User: What is the target, and where does the binder sit?

Model: It is an ArsR family transcriptional regulator from the TACK group of archaea. The binder, an antibody Fv, is modelled against two helices, the loop between them and nearby strands. All structures and binding effects here are computed predictions, not experimental findings.

User: The target sequence is: MSGDAVGETKVKILKALADPTRLQILEHLKDGERCVCELIPAVGKAQSTTSKHLDILYDAGIVDRRVEGRRTLYRVKNPKVFEVLKLIESIALEELMRVARALEEMKKLTEQATTS

The starting Fv is: VH: EVQLQESGPSLVKPSQTLSLTCSVTGDPVDIGFQSWIRKFPGNKLEYMGYIPSSGSGIYHPSLKSRISITRDTSKNQYYLQLNSVTTEDTATYYCARRRLKYWGQGTSVTVSS VL: DIVLTQSPATLSVTPGDSVSLSCRASQSVDAALHWYQQKSHESPRLLIKYADSLLSGIPSRFSGSGSGTDFTLSINSVETEDFGMYFCQQSIQTIYTFGGGTKLEIK

Co-folded model of the target and the binder:
Amino acid sequence: MSGDAVGETKVKILKALADPTRLQILEHLKDGERCVCELIPAVGKAQSTTSKHLDILYDAGIVDRRVEGRRTLYRVKNPKVFEVLKLIESIALEELMRVARALEEMKKLTEQATTS
Amino acid sequence: EVQLQESGPSLVKPSQTLSLTCSVTGDPVDIGFQSWIRKFPGNKLEYMGYIPSSGSGIYHPSLKSRISITRDTSKNQYYLQLNSVTTEDTATYYCARRRLKYWGQGTSVTVSS
Amino acid sequence: DIVLTQSPATLSVTPGDSVSLSCRASQSVDAALHWYQQKSHESPRLLIKYADSLLSGIPSRFSGSGSGTDFTLSINSVETEDFGMYFCQQSIQTIYTFGGGTKLEIK
Repeated sequence: MSGDAVGETKVKILKALADPTRLQILEHLKDGERCVCELIPAVGKAQSTTSKHLDILYDAGIVDRRVEGRRTLYRVKNPKVFEVLKLIESIALEELMRVARALEEMKKLTEQATTS
Repeated sequence: EVQLQESGPSLVKPSQTLSLTCSVTGDPVDIGFQSWIRKFPGNKLEYMGYIPSSGSGIYHPSLKSRISITRDTSKNQYYLQLNSVTTEDTATYYCARRRLKYWGQGTSVTVSS
Repeated sequence: DIVLTQSPATLSVTPGDSVSLSCRASQSVDAALHWYQQKSHESPRLLIKYADSLLSGIPSRFSGSGSGTDFTLSINSVETEDFGMYFCQQSIQTIYTFGGGTKLEIK
């Protein structure tokens, strides 16, 4: 019936993570839940924009929310998301180091050609 | 479970650099925000700044030119460096984590000639 | 900077009295206001987060209320171990500020 449901959910999670503001929100949730009142100024966006980002994360199952009195508290639902982001960071760092190494080699070859 | 302990000198001369260490057990130092707070004579508390998971410190504007907060994940420690101290920097210094749920014992620092 | 003004500066009571401590913010902090207790020679201890949420292990005689700019910490039937300093702290900005404190002392 829904033989590709895991694939669809995987894409939804990846799309939800592919945004600088949503990554910033997750950084603020790393050590526990936060009130939406704290998240809005922390990310420096309008209230309506921040709420849309939180809805995207909630709909993808990355964060949960609960109402306590008149406040809404958000928390990360499954902390494995941070392990995924750490691996992505490692991949990004390796690529940046490869590019930096390639630039240093090009500089050496240019210096050798100009001094000979 | 989570424990924090400050260490460093108790006496520093004016114009020198104050360097303090926060040793953390029971929790990795690169999770969340790692903070430094100080309490002046007269019971005034000042949040000095923090280092987030990204590693770039965020500081109180009045201290921005002379403060540095750093960490060493291999030792599970984070650090305060305050340059060019004056007698106005005499205070008890605390490290704190997890949205100020966990605090160290505090270390008293006197700045005096 | 968000200034938190606590009143009174000192509150002298007899054990068994009920008390209220005030914290007023210079601008709205919504519900992002927290209360700490600090006894002599100890570190601050978080009592209440988000105006009214009591931390696990804190006696039920402590309660908090308020939103926006006006906040209250209440202690119903003060006990001898409750004497000390009380601070409020805002977290609406990432650089936090604290109130000047209220000293709760024995009459």

Numbering is sequential along each chain. HC and LC mark the binder's heavy and light chains, and unmarked residues are the target's.

What does HC G32A with LC D30V and LC Y50V do to binding? HC G32 grazes K30 and D31, and LC D30 contacts C37. LC Y50 lies against C35, E38, R71 and L73, hydrogen bonding to all but L73.

Model: It greatly weakens predicted binding, leaving no reliable pose. Valine cannot match tyrosine's reach or hydroxyl, a likely cause, though the mutations are not separated.

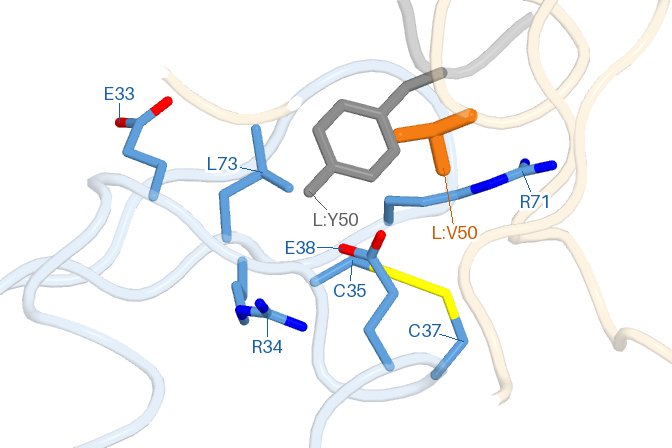
LC Y50V near C35, E38, R71 and L73, with old side chains gray, new ones orange and target residues blue. Each close-up shows one of several predicted models, with close polar atoms joined by dashes; the text follows the consensus of the predictions, so the two can differ.

User: Do HC R99K, LC D52G and LC S91H tighten or loosen the grip? HC R99 contacts D31 and R34 and pairs with E38. LC D52 pairs with R71, and LC S91 hydrogen bonds to E38.

Model: The predicted grip is far looser, and the placement is uncertain. Glycine cannot keep the R71 salt bridge, which may contribute.

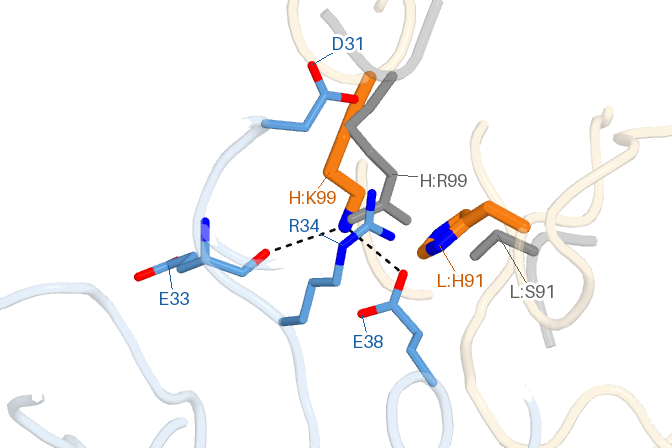
HC R99K and LC S91H near D31, R34 and E38.

User: Label HC V29I, HC F33Y and LC L55E as gain, loss or neutral. Only HC F33 has a steady contact, with H28.

Model: Neutral, as predicted, so the starting design remains the incumbent. HC Y33 trades H28 for packing and a backbone hydrogen bond with D31, perhaps an even exchange. The other two stay off the target.

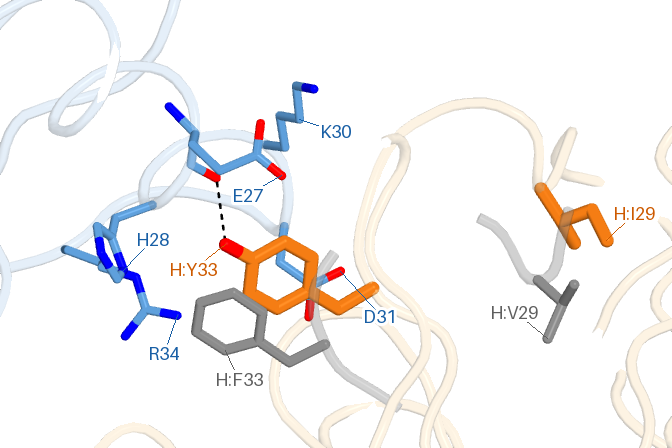
HC F33Y and HC V29I near H28, K30 and D31.

User: Is binding lower or higher after LC A32V and LC I92L? The alanine rests on E38, the isoleucine on C37 and P41.

Model: Much lower in the prediction, with no dependable pose. Both mutations keep hydrophobic character, so a shape mismatch against this helix is plausible.

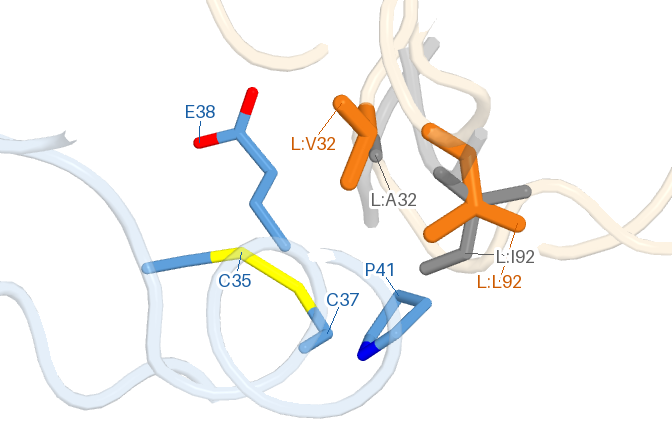
LC A32V and LC I92L near C37, E38 and P41.

User: Is a mutant with HC S54G and HC R99Q a stronger or weaker candidate? The serine has no steady contact. The arginine pairs with E38 but sits near the positive R34.

Model: Stronger, the prediction suggests, and it becomes the incumbent. HC Q99 hydrogen bonds to the backbone of D31, G32 and E33, while the HC G54 backbone bonds to E27. These bonds and relief of charge repulsion may outweigh the lost salt bridge.

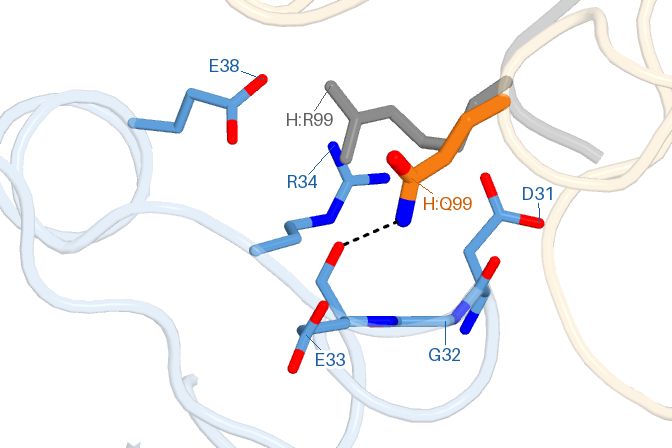
HC R99Q near D31, G32, E33, R34 and E38.

User: What do HC F33K and LC D52W do to binding? The phenylalanine now contacts H28 and D31, and the aspartate pairs with R71.

Model: They sharply weaken predicted binding, and no trustworthy pose emerges. Losing the aromatic ring, the salt bridge or both could explain it.

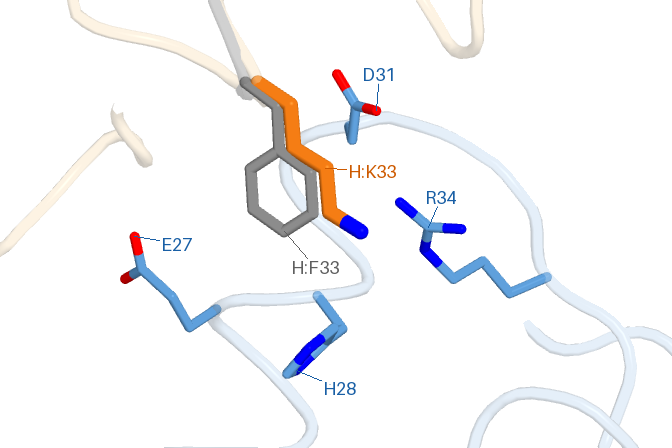
HC F33K, overlaid on the incumbent's pose, near H28 and D31.

User: How does the grip respond to LC A31D and LC I92F? The alanine brushes C37 and R71, and the isoleucine contacts C37 and P41.

Model: It is predicted to tighten, making this the incumbent. LC D31 forms a salt bridge with R71, and LC F92 rests on P41. An acid suits arginine and aromatic rings stack well on proline, so either may help.

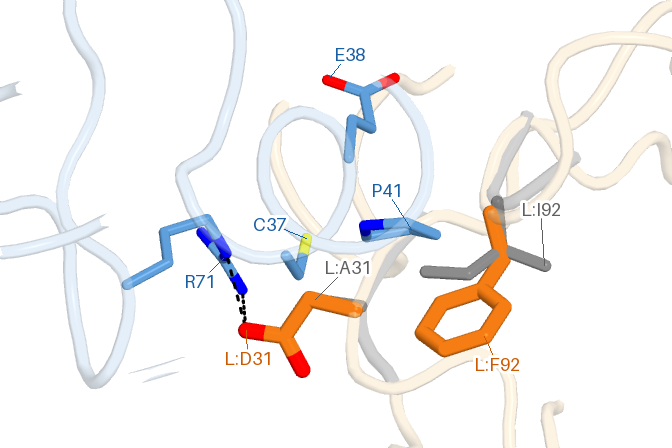
LC I92F and LC A31D near C37, P41 and R71.

User: Are HC G54S and LC S91H a gain, a loss or neutral? The glycine's backbone bonds to E27, and LC S91 both touches and hydrogen bonds to E38.

Model: A predicted loss. HC S54 only skims E27 and E89, while LC H91 keeps the E38 bond without the packing. Both positions may prefer the smaller residue.

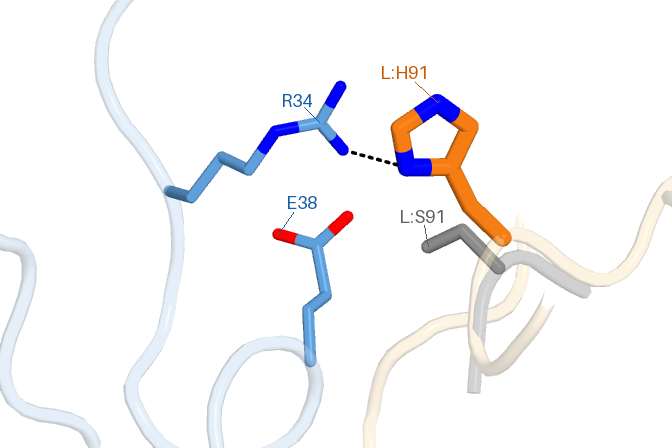
LC S91H near R34 and E38.

User: Is binding higher or lower with HC S53H and LC S91R? HC S53 hydrogen bonds to E27 and K30, and LC S91 to E38.

Model: Far lower, by prediction. HC H53 loses the side-chain bond to E27. LC R91 gains a salt bridge with E38 but approaches R34, where repulsion may offset it.

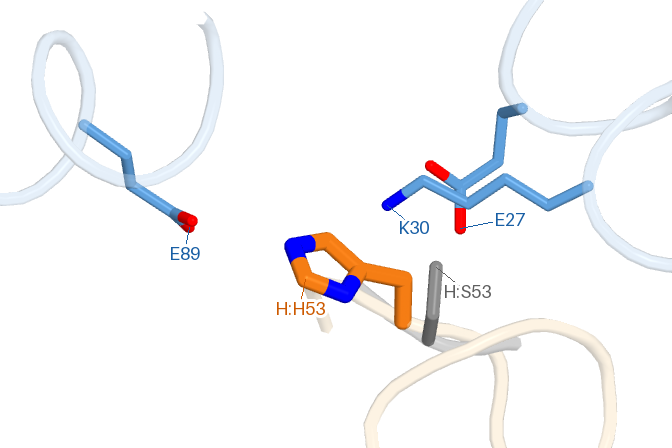
HC S53H near E27, K30 and E89.

User: Would HC Q99F with LC F92P make a stronger or weaker candidate? The glutamine bonds to the backbone of D31 and E33 and touches R34. The phenylalanine sits on P41.

Model: A much weaker one, the modelling suggests. HC F99 retains only the R34 contact, and LC P92 hardly reaches the target. A nonpolar ring cannot supply glutamine's hydrogen bonds, which probably contributes.

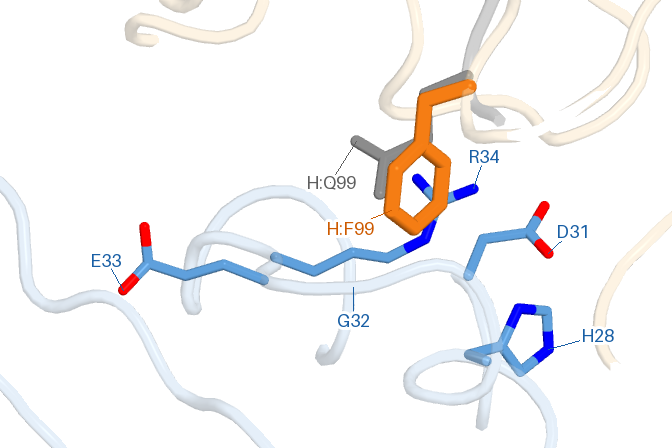
HC Q99F near D31, G32, E33 and R34.

User: What happens to binding with HC I31E, HC F33W and HC G57A? The isoleucine grazes K30, the phenylalanine contacts E27, H28 and D31, and the glycine has no steady partner.

Model: Predicted binding strengthens, and this mutant becomes the incumbent. HC W33 spans H28, D31 and R34 and hydrogen bonds to the E27 backbone. Its larger ring and NH donor are the likeliest reason, since the other two make no steady contact, though it is not tested alone.

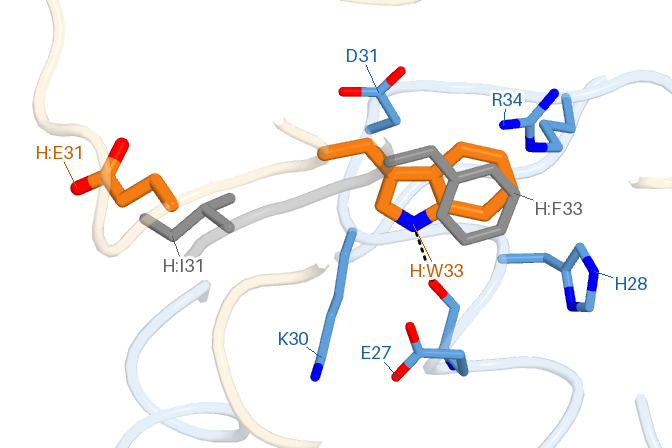
HC F33W and HC I31E near E27, H28, D31 and R34.

User: Do LC D52P and LC S53A strengthen or weaken the grip? The aspartate pairs with R71, and the serine hydrogen bonds to E68 and R71.

Model: They weaken the predicted grip severely, leaving the pose unresolved. Neither new side chain can make those polar contacts, and proline may also distort the loop.

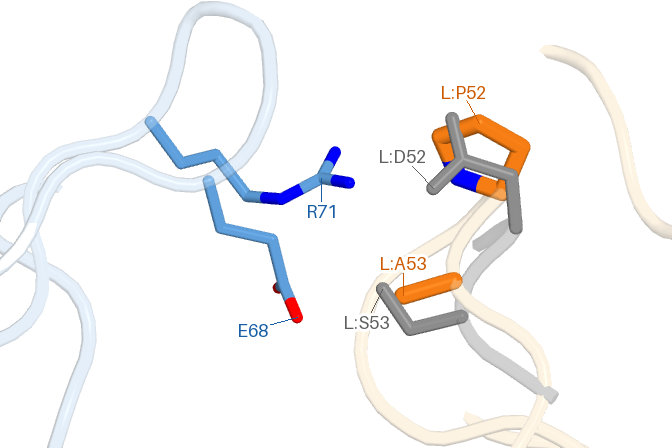
LC S53A and LC D52P, overlaid on the incumbent's pose, near E68 and R71.

User: Classify HC Y50S with LC S53D as gain, loss or neutral. The tyrosine just brushes E27, while the serine bridges E68 and R71.

Model: A large predicted loss. HC S50 has no steady contact, and LC D53 loses both bonds and sits near the negative E68. A hydroxyl can serve an acid and a base together, whereas aspartate probably repels the acid.

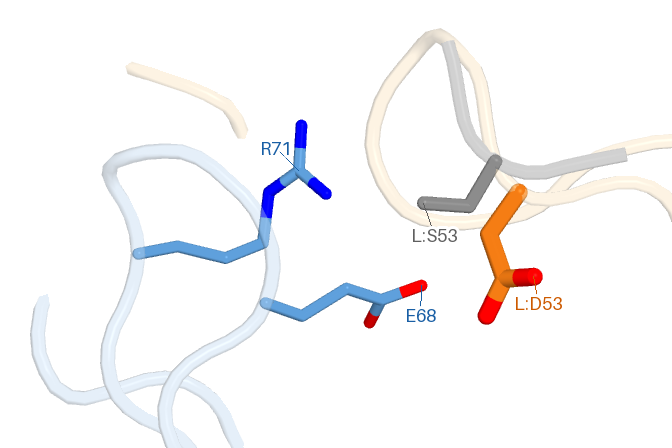
LC S53D near E68 and R71.

User: Does binding fall or rise after HC Y50I and LC F92P? The tyrosine grazes E27, and the phenylalanine rests on P41.

Model: It is predicted to fall. HC I50 finds no steady partner, and LC P92 only skims C37 and P41. Reduced packing on P41 is a plausible cause, though heavy-chain contacts also shift.

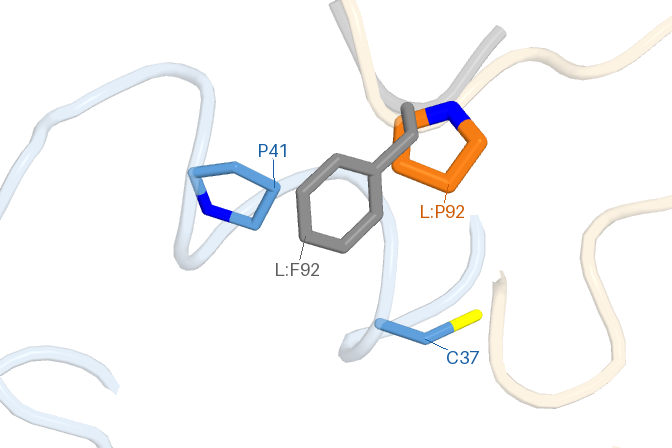
LC F92P near C37 and P41.

User: Do LC S53G, LC T94S and LC Y96K make a stronger or weaker candidate? LC S53 hydrogen bonds to E68 and R71, LC T94 to H28, and LC Y96 to R34.

Model: Weaker, as modelled. None of the replacements holds a steady contact, so the lost hydrogen bonds probably account for the drop, in unknown shares.

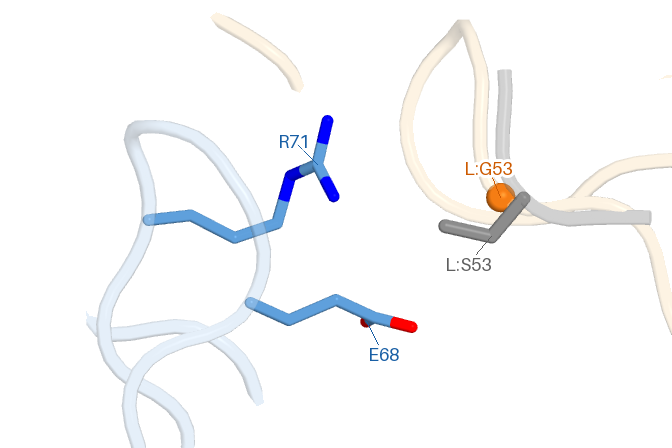
LC S53G near E68 and R71.

User: What do HC W33F, LC D30N and LC Y50S do to binding? The tryptophan contacts E27, H28, D31 and R34, the aspartate C37, and the tyrosine C35, E38, R71 and L73.

Model: They greatly weaken predicted binding, with no settled pose. Earlier incumbents tolerate HC F33, so suspicion falls mainly on the light chain, where serine is too short to cover the tyrosine's patch.

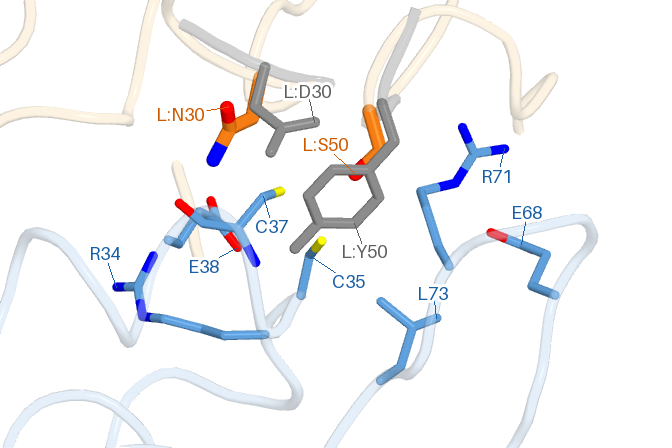
LC Y50S and LC D30N, overlaid on the incumbent's pose, near C35, C37, E38 and R71.

User: Is the grip firmer or looser with HC D30N, HC W33R and HC Q99R? The aspartate grazes K86, the tryptophan reaches from E27 to R34, and the glutamine bonds to the backbone of G32 and E33.

Model: Far looser in the prediction. HC N30 has no steady contact. HC R33 pairs with D31 and HC R99 with E38, but both lie near R34. Repulsion and lost hydrogen bonds probably outweigh the salt bridges.

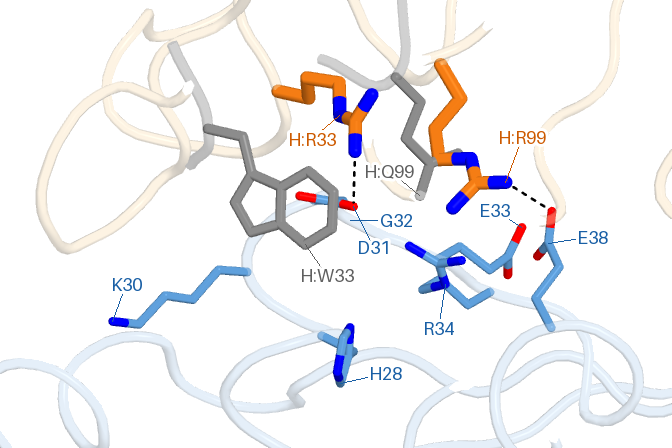
HC Q99R and HC W33R near D31, R34 and E38.

User: Which design is best overall?

Model: The incumbent carrying HC I31E, F33W, S54G, G57A and R99Q, with LC A31D and I92F. Its predicted binding is far better than the start's, and its interface is modelled with confidence.

Its sequence is: VH: EVQLQESGPSLVKPSQTLSLTCSVTGDPVDEGWQSWIRKFPGNKLEYMGYIPSGGSAIYHPSLKSRISITRDTSKNQYYLQLNSVTTEDTATYYCARRQLKYWGQGTSVTVSS VL: DIVLTQSPATLSVTPGDSVSLSCRASQSVDDALHWYQQKSHESPRLLIKYADSLLSGIPSRFSGSGSGTDFTLSINSVETEDFGMYFCQQSFQTIYTFGGGTKLEIK

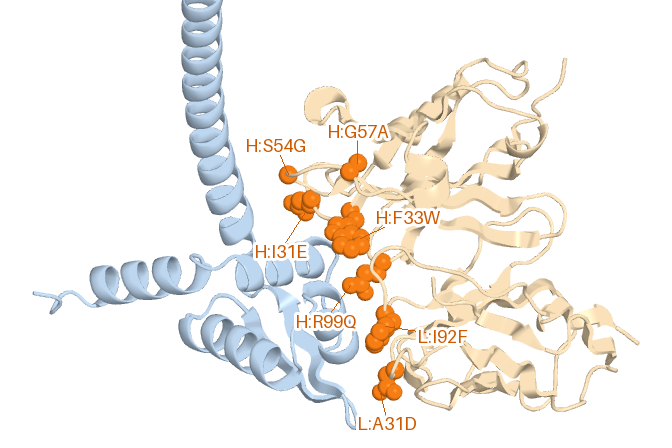
The final complex, with the target pale blue, the binder pale orange and changed side chains as orange spheres.

User: What does this target want from a binder?

Model: Along E27 to R34, the predictions favor a large aromatic at HC 33, with tryptophan in the best design, and a neutral hydrogen bonder, glutamine, at HC 99. Small residues at HC 53 and HC 54 bond through their backbones to K30.

On the light chain, they favor LC Y50 across C35, E38, R71 and L73. Acids at LC 31 and LC 52 pair with R71, the former also with R70, and LC S53 bridges E68 and R71. Small LC A32 and LC S91 sit against E38, LC F92 covers P41, and LC T94 and LC Y96 hydrogen bond to H28 and R34.

They disfavor positive charge near R34, an acid beside E68, a smaller residue at LC 50 and proline at LC 92. Because every mutant combines mutations, these single-position preferences remain inferences.